# A nanobody interface with a DUF1573 domain

The target is a bacterial DUF1573 domain-containing protein.

Target sequence: MALLLTTFHCSAIKDTTKEVSQLLLGTNQFDFGQIDKNSKSIATVKIGLYNSGTTPVLILKADTSCKCVKTNFENDEIPPKGTAYLSISIETKELEGPFKKKVYLKTTAKNRVELIKISGNVTD

Starting nanobody: EVQLQASGGGFVQPGGSLRLSCAASGSNISSYAMGWFRQAPGKEREFVSAIFSGGSEKSYYADSVKGRFTISRDNSKNTVYLQMNSLRAEDTATYYCAPPFVMYIDNEYQYWGQGTQVTVSS

Computed backbone of the complex, before any changes:
Amino acid sequence: MALLLTTFHCSAIKDTTKEVSQLLLGTNQFDFGQIDKNSKSIATVKIGLYNSGTTPVLILKADTSCKCVKTNFENDEIPPKGTAYLSISIETKELEGPFKKKVYLKTTAKNRVELIKISGNVTD
Amino acid sequence: EVQLQASGGGFVQPGGSLRLSCAASGSNISSYAMGWFRQAPGKEREFVSAIFSGGSEKSYYADSVKGRFTISRDNSKNTVYLQMNSLRAEDTATYYCAPPFVMYIDNEYQYWGQGTQVTVSS
Repeated sequence: MALLLTTFHCSAIKDTTKEVSQLLLGTNQFDFGQIDKNSKSIATVKIGLYNSGTTPVLILKADTSCKCVKTNFENDEIPPKGTAYLSISIETKELEGPFKKKVYLKTTAKNRVELIKISGNVTD
Repeated sequence: EVQLQASGGGFVQPGGSLRLSCAASGSNISSYAMGWFRQAPGKEREFVSAIFSGGSEKSYYADSVKGRFTISRDNSKNTVYLQMNSLRAEDTATYYCAPPFVMYIDNEYQYWGQGTQVTVSS
């Protein structure tokens, strides 16, 4: 009688992978391309954040690698099956040439921190 | 700048199948969530399916197409696909692909590309 083996088949001791990947990003990187700083002092992209789960996700904060990068949230709570947008803006005044910057998005979702990379090339 | 080209549409009888392709050039779309949308004459554009990059639960479908349509991607070809099975007359529309969760605010781009016509008719 191999009942012990069958009672052991995955479902009983599988973890409790308690965490489901709730938060899905529209992208984790964006290239602004060429930016002429004489015609654009700031460039902005909105990136969608989709909550695929059954509980709300709260956006706690977004830390940046440079004060030339600004972030804004239209809502700091994303309902189940809902979408919110994170705005990421790059101020070009003190930038010249290629850049790569990071945004660390902290939320109550799985892993709690998402890294978003932005890049571009600022020309005179 | 990203250029998206949807193709693979055509005429098909009810119950038939088609496979749409969305090839991207000018930028790598492997990090982007990509979607399929459709618009029938006189109707608003509606969501069909989306696929996200990374993670295990990557694909989403409108209720009207679940179980019949499958979205997929091939990052080595920079291409997204929509396999459409068990087609019905109400699936008749122009189909578009786009990265629906990224908006460049300065309006320097439009990601919708050209659509491809799917006509399901006896």

All structures and binding outcomes here are computed predictions, not measurements.

## Contacts from the three CDRs

Step 1 is F52L in the nanobody's CDR2 (numbering is sequential along each chain), and it is predicted to bind far worse. Phe52 lies against the target's Leu24, Leu25 and Tyr50, whereas the leucine variant has no reliable placement. Leucine is also hydrophobic, so the patch probably needs the reach or flat face of a ring. The starting sequence remains the working design.

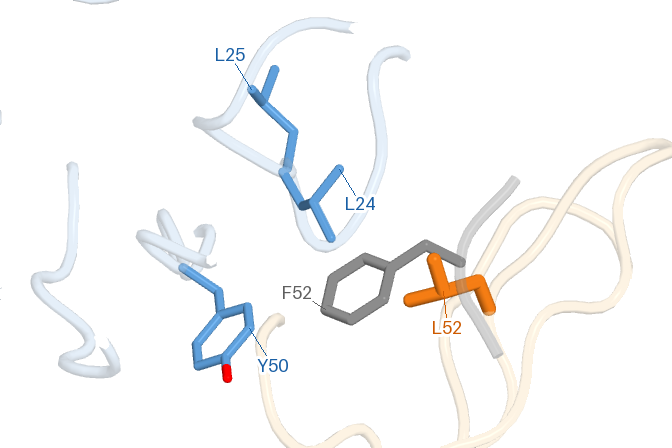
F52L near target Leu24, Leu25 and Tyr50, with the old side chain gray, the new one orange and target residues blue. These views use one predicted model apiece and draw its polar contacts as dashes; only those that persist from model to model count as bonds in the text.

Step 2, Y104W in CDR3, leaves the modelled interaction about as strong as before. Tyr104 touches target Phe30, Phe32 and Thr44. Tryptophan keeps both phenylalanines but loses Thr44 as the pose shifts. Either aromatic side chain seems to suit this site, and tyrosine stays.

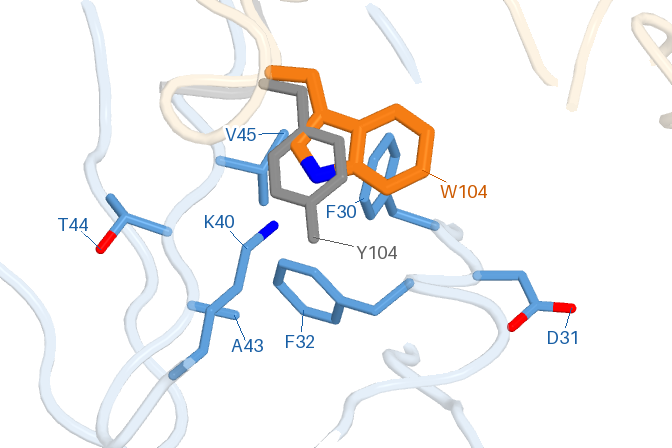
Y104W with target Phe30, Phe32, Ala43 and Thr44.

Step 3 makes A33W in CDR1, which is expected to reduce affinity sharply. Ala33 sits against Gly26 in a target loop, and their backbones share a hydrogen bond. With tryptophan, no dependable complex emerges. Backbones this close probably leave no room for a large ring system.

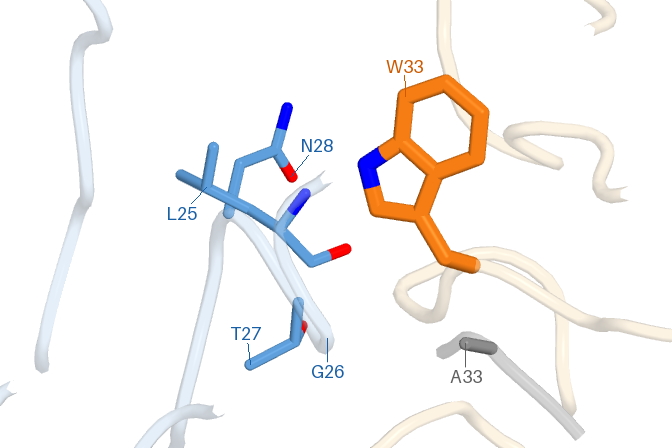
A33W beside the target segment from Leu25 to Asn28.

In step 4, A33L is likewise far inferior by the score. The close approach to target Gly26 again gives way to an uncertain pose. Even a medium-sized side chain appears too much here, so Ala33 stays.

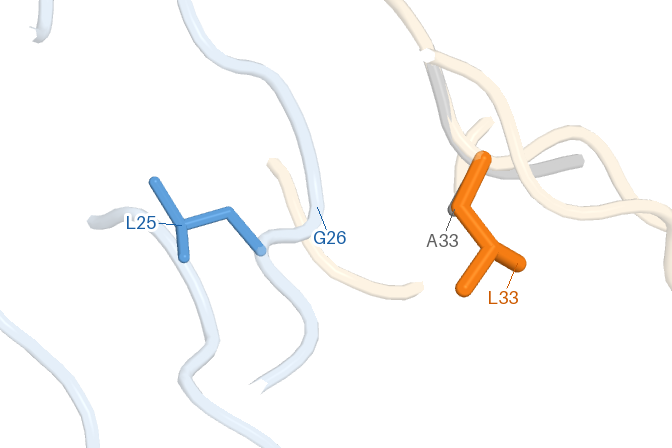
A33L beside target Leu25 and Gly26.

Step 5, S31T in CDR1, makes little difference to predicted binding. Like serine, threonine hydrogen-bonds to target Thr27 and touches Gln29. The hydroxyl survives and the extra methyl brings no evident benefit, so the working design keeps serine.

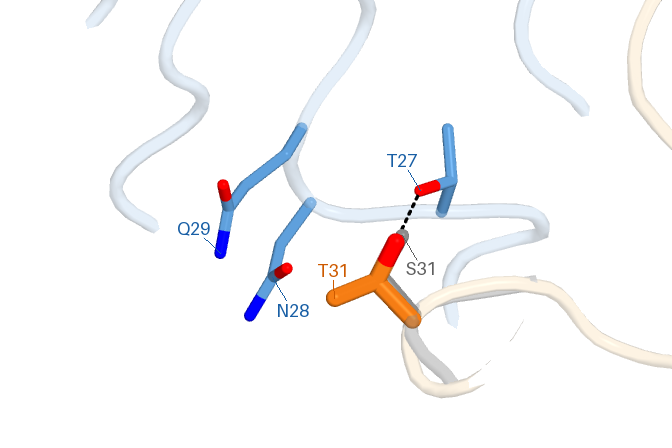
S31T near target Thr27, Asn28 and Gln29, with the old binder laid onto the new pose.

Step 6 introduces K58F in CDR2 and is predicted to strengthen binding. Lys58 has no persistent partner, while phenylalanine reaches target Val20 and Leu24. Replacing a flexible, charged side chain with a ring plausibly extends the hydrophobic contact around Phe52, which also touches Leu24. K58F enters the working design.

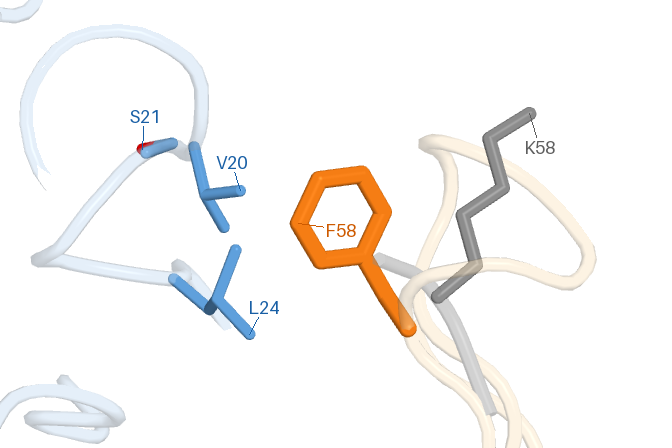
K58F with target Val20, Ser21 and Leu24.

With step 7, Y32N in CDR1, the modelled interaction gets much weaker. The binder's Tyr32 rests against target Thr27 and Phe30, but the asparagine variant cannot be positioned with confidence. A short polar amide is probably a poor replacement for a ring against this surface. Tyrosine is retained.

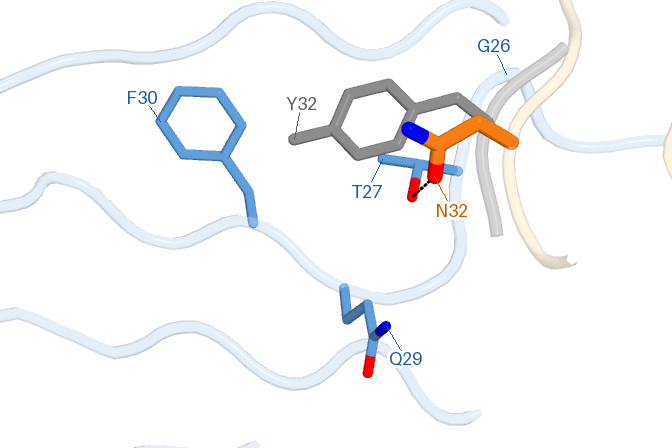
Y32N near target Gly26, Thr27, Gln29 and Phe30.

## CDR3 and the target strand

Step 8, F101V, is predicted to weaken binding greatly. Phe101 contacts target Gly26, Gly48 and Thr83 and forms a backbone hydrogen bond with Gly48. The valine variant has no convincing pose. Glycines lack side chains and leave space that a ring can cover, which valine is probably too short to do. Phe101 stays.

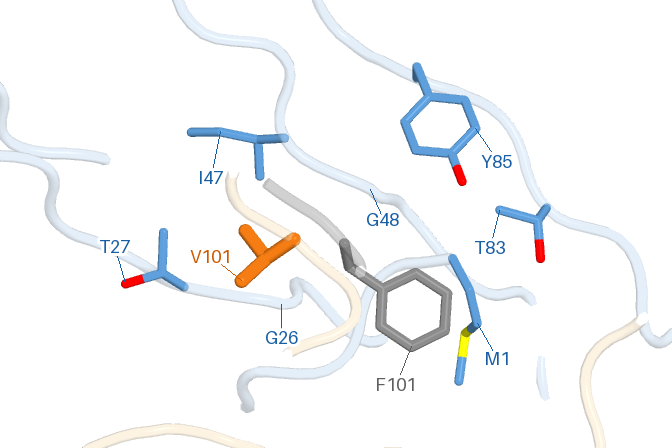
F101V among target residues including Gly26, Gly48 and Thr83.

Step 9, M103E, is expected to enhance affinity. Methionine and glutamate make the same backbone hydrogen bond to target Lys46, so the contacts do not explain the gain. A negative charge near that lysine may help, although no salt bridge is seen. M103E joins K58F in the working design.

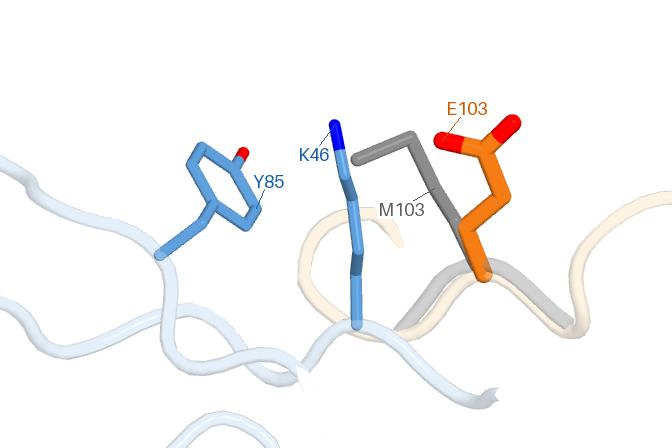
M103E with target Lys46 and Tyr85.

Step 10 is P100A, which scores about level with the working design. Proline only grazes target Tyr85, and alanine only grazes Gly26. The pose shifts: binder Ser31 gains a hydrogen bond to target Gln29, and Tyr104 trades target Ala43 for Thr44. Meanwhile, Phe101 and Ile105 lose their packing against target Gly26 and Lys46, respectively. These changes may roughly cancel, and proline is kept.

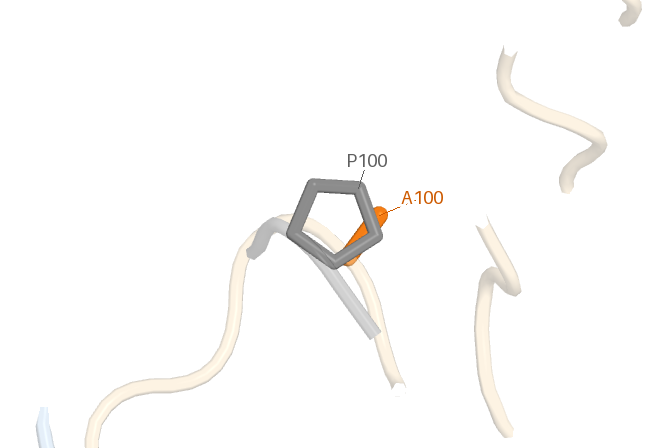
P100A, with no target residue close enough to be drawn.

## CDR2 and the hydrophobic patch

Step 11, F58L, has no appreciable effect on predicted affinity. In this comparison both side chains touch target Leu24, though the pose moves. Position 58 therefore seems to need hydrophobic character more than a ring, unlike position 52, where the same substitution is far inferior by the score. Phe58 remains.

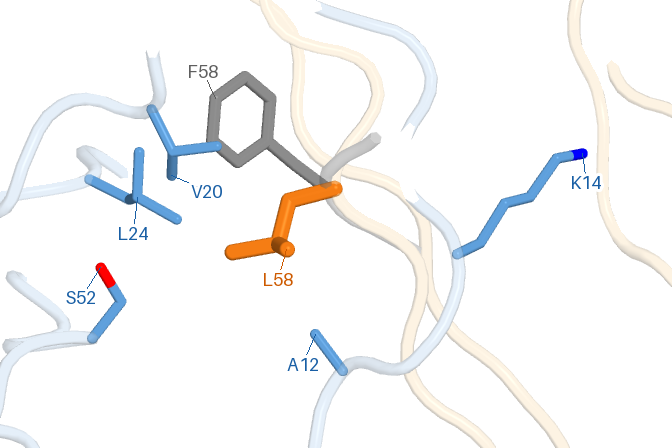
F58L near target Ala12, Val20, Leu24 and Ser52, with the old binder laid onto the new pose.

Step 12 makes G55P, and the variant is predicted to bind better. Gly55 has no lasting target contact, and proline merely brushes target Lys18. The larger changes lie nearby: as the pose shifts, binder Ser56 meets target Val20, and Phe58 gains target Tyr50 and Ser52. Proline restricts the backbone, so it may hold CDR2 in a shape that presents its neighbours better. G55P is carried forward with K58F/M103E.

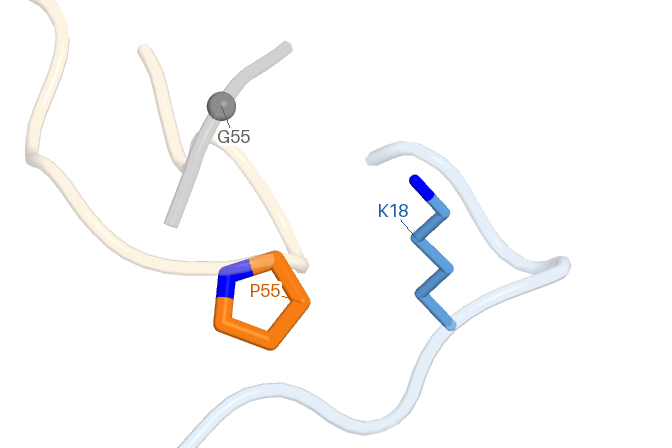
G55P near target Lys18, with the old binder laid onto the new pose.

## CDR1 and the base of CDR3

Step 13, Y32R, is expected to reduce affinity severely. Tyr32's contacts with target Thr27 and Phe30 give way to a complex too uncertain to interpret. Since neither long, charged arginine nor short, neutral asparagine can stand in, the aromatic ring is the likely requirement. Tyrosine stays.

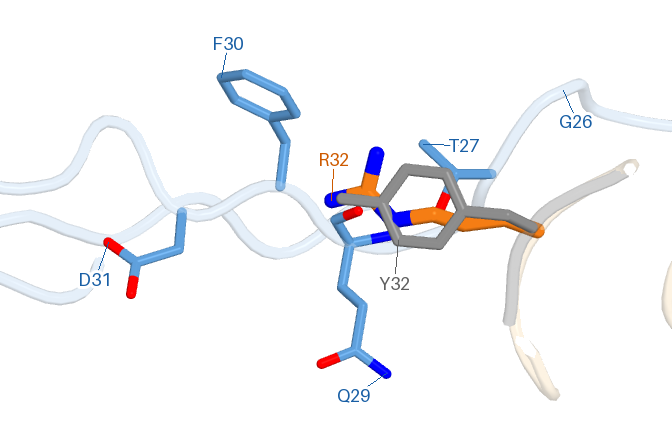
Y32R near target Thr27 and Phe30, with the variant laid onto the earlier design's pose.

In step 14, P100V leaves predicted binding essentially unchanged. Proline now lightly touches target Leu3, Leu4 and Tyr85. Valine instead skims target Gly26, and the neighbouring Phe101 loses its contact with that glycine, as it does with P100A. Position 100 appears peripheral and tolerant of small nonpolar residues, and the substitution is not adopted.

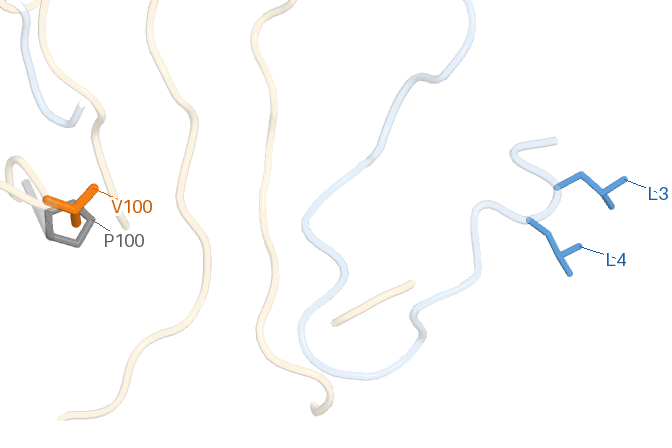
P100V with target Leu3 and Leu4.

Step 15, S31P, is neither superior nor inferior by the score. Proline lacks serine's hydroxyl and loses a hydrogen bond to target Thr27, but keeps the backbone hydrogen bond to that residue and the contact with Gln29. Together with S31T, this suggests that the hydroxyl is dispensable. Serine remains.

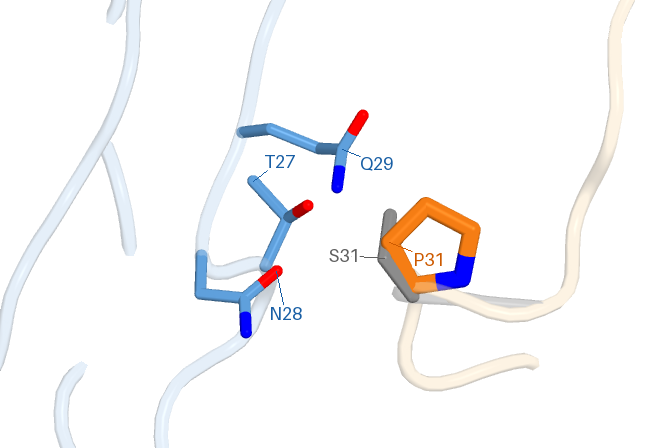
S31P beside target Thr27, Asn28 and Gln29.

## The interface as a whole

The best design is G55P/K58F/M103E. It is predicted to bind far better than the starting nanobody, and its interface is modelled with confidence.

Final nanobody: EVQLQASGGGFVQPGGSLRLSCAASGSNISSYAMGWFRQAPGKEREFVSAIFSGPSEFSYYADSVKGRFTISRDNSKNTVYLQMNSLRAEDTATYYCAPPFVEYIDNEYQYWGQGTQVTVSS

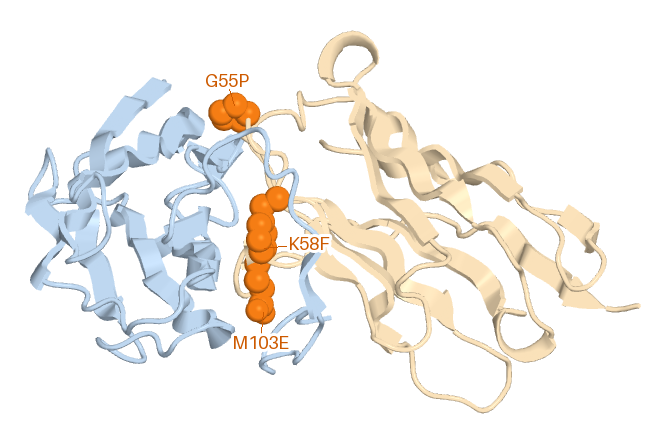
The whole final complex, with the target pale blue, the binder pale orange and the side chains that differ from the start as orange spheres.

The predictions favor a binder that covers the target with aromatic rings. Phe52 serves the target's Leu24, Leu25 and Tyr50, Tyr32 serves Thr27 and Phe30, and Phe101 spans Gly26, Gly48 and Thr83. At binder position 104, either tyrosine or tryptophan suits target Phe30 and Phe32.

Backbone hydrogen bonds appear to set the alignment. Binder Ala33 pairs with target Gly26 and seems to need its small side chain. CDR3 residues 101, 103 and 105 pair with Gly48, Lys46 and Thr44 along a target strand, with glutamate favored over methionine at 103.

In CDR2, the predictions favor proline at 55 and a hydrophobic residue at 58, where phenylalanine ends up touching target Ala12, Val20, Leu24, Tyr50 and Ser52. Binder positions 31 and 100 tolerate the small residues tried. The changes to avoid are added bulk at 33 and the loss of a ring at 32, 52 or 101.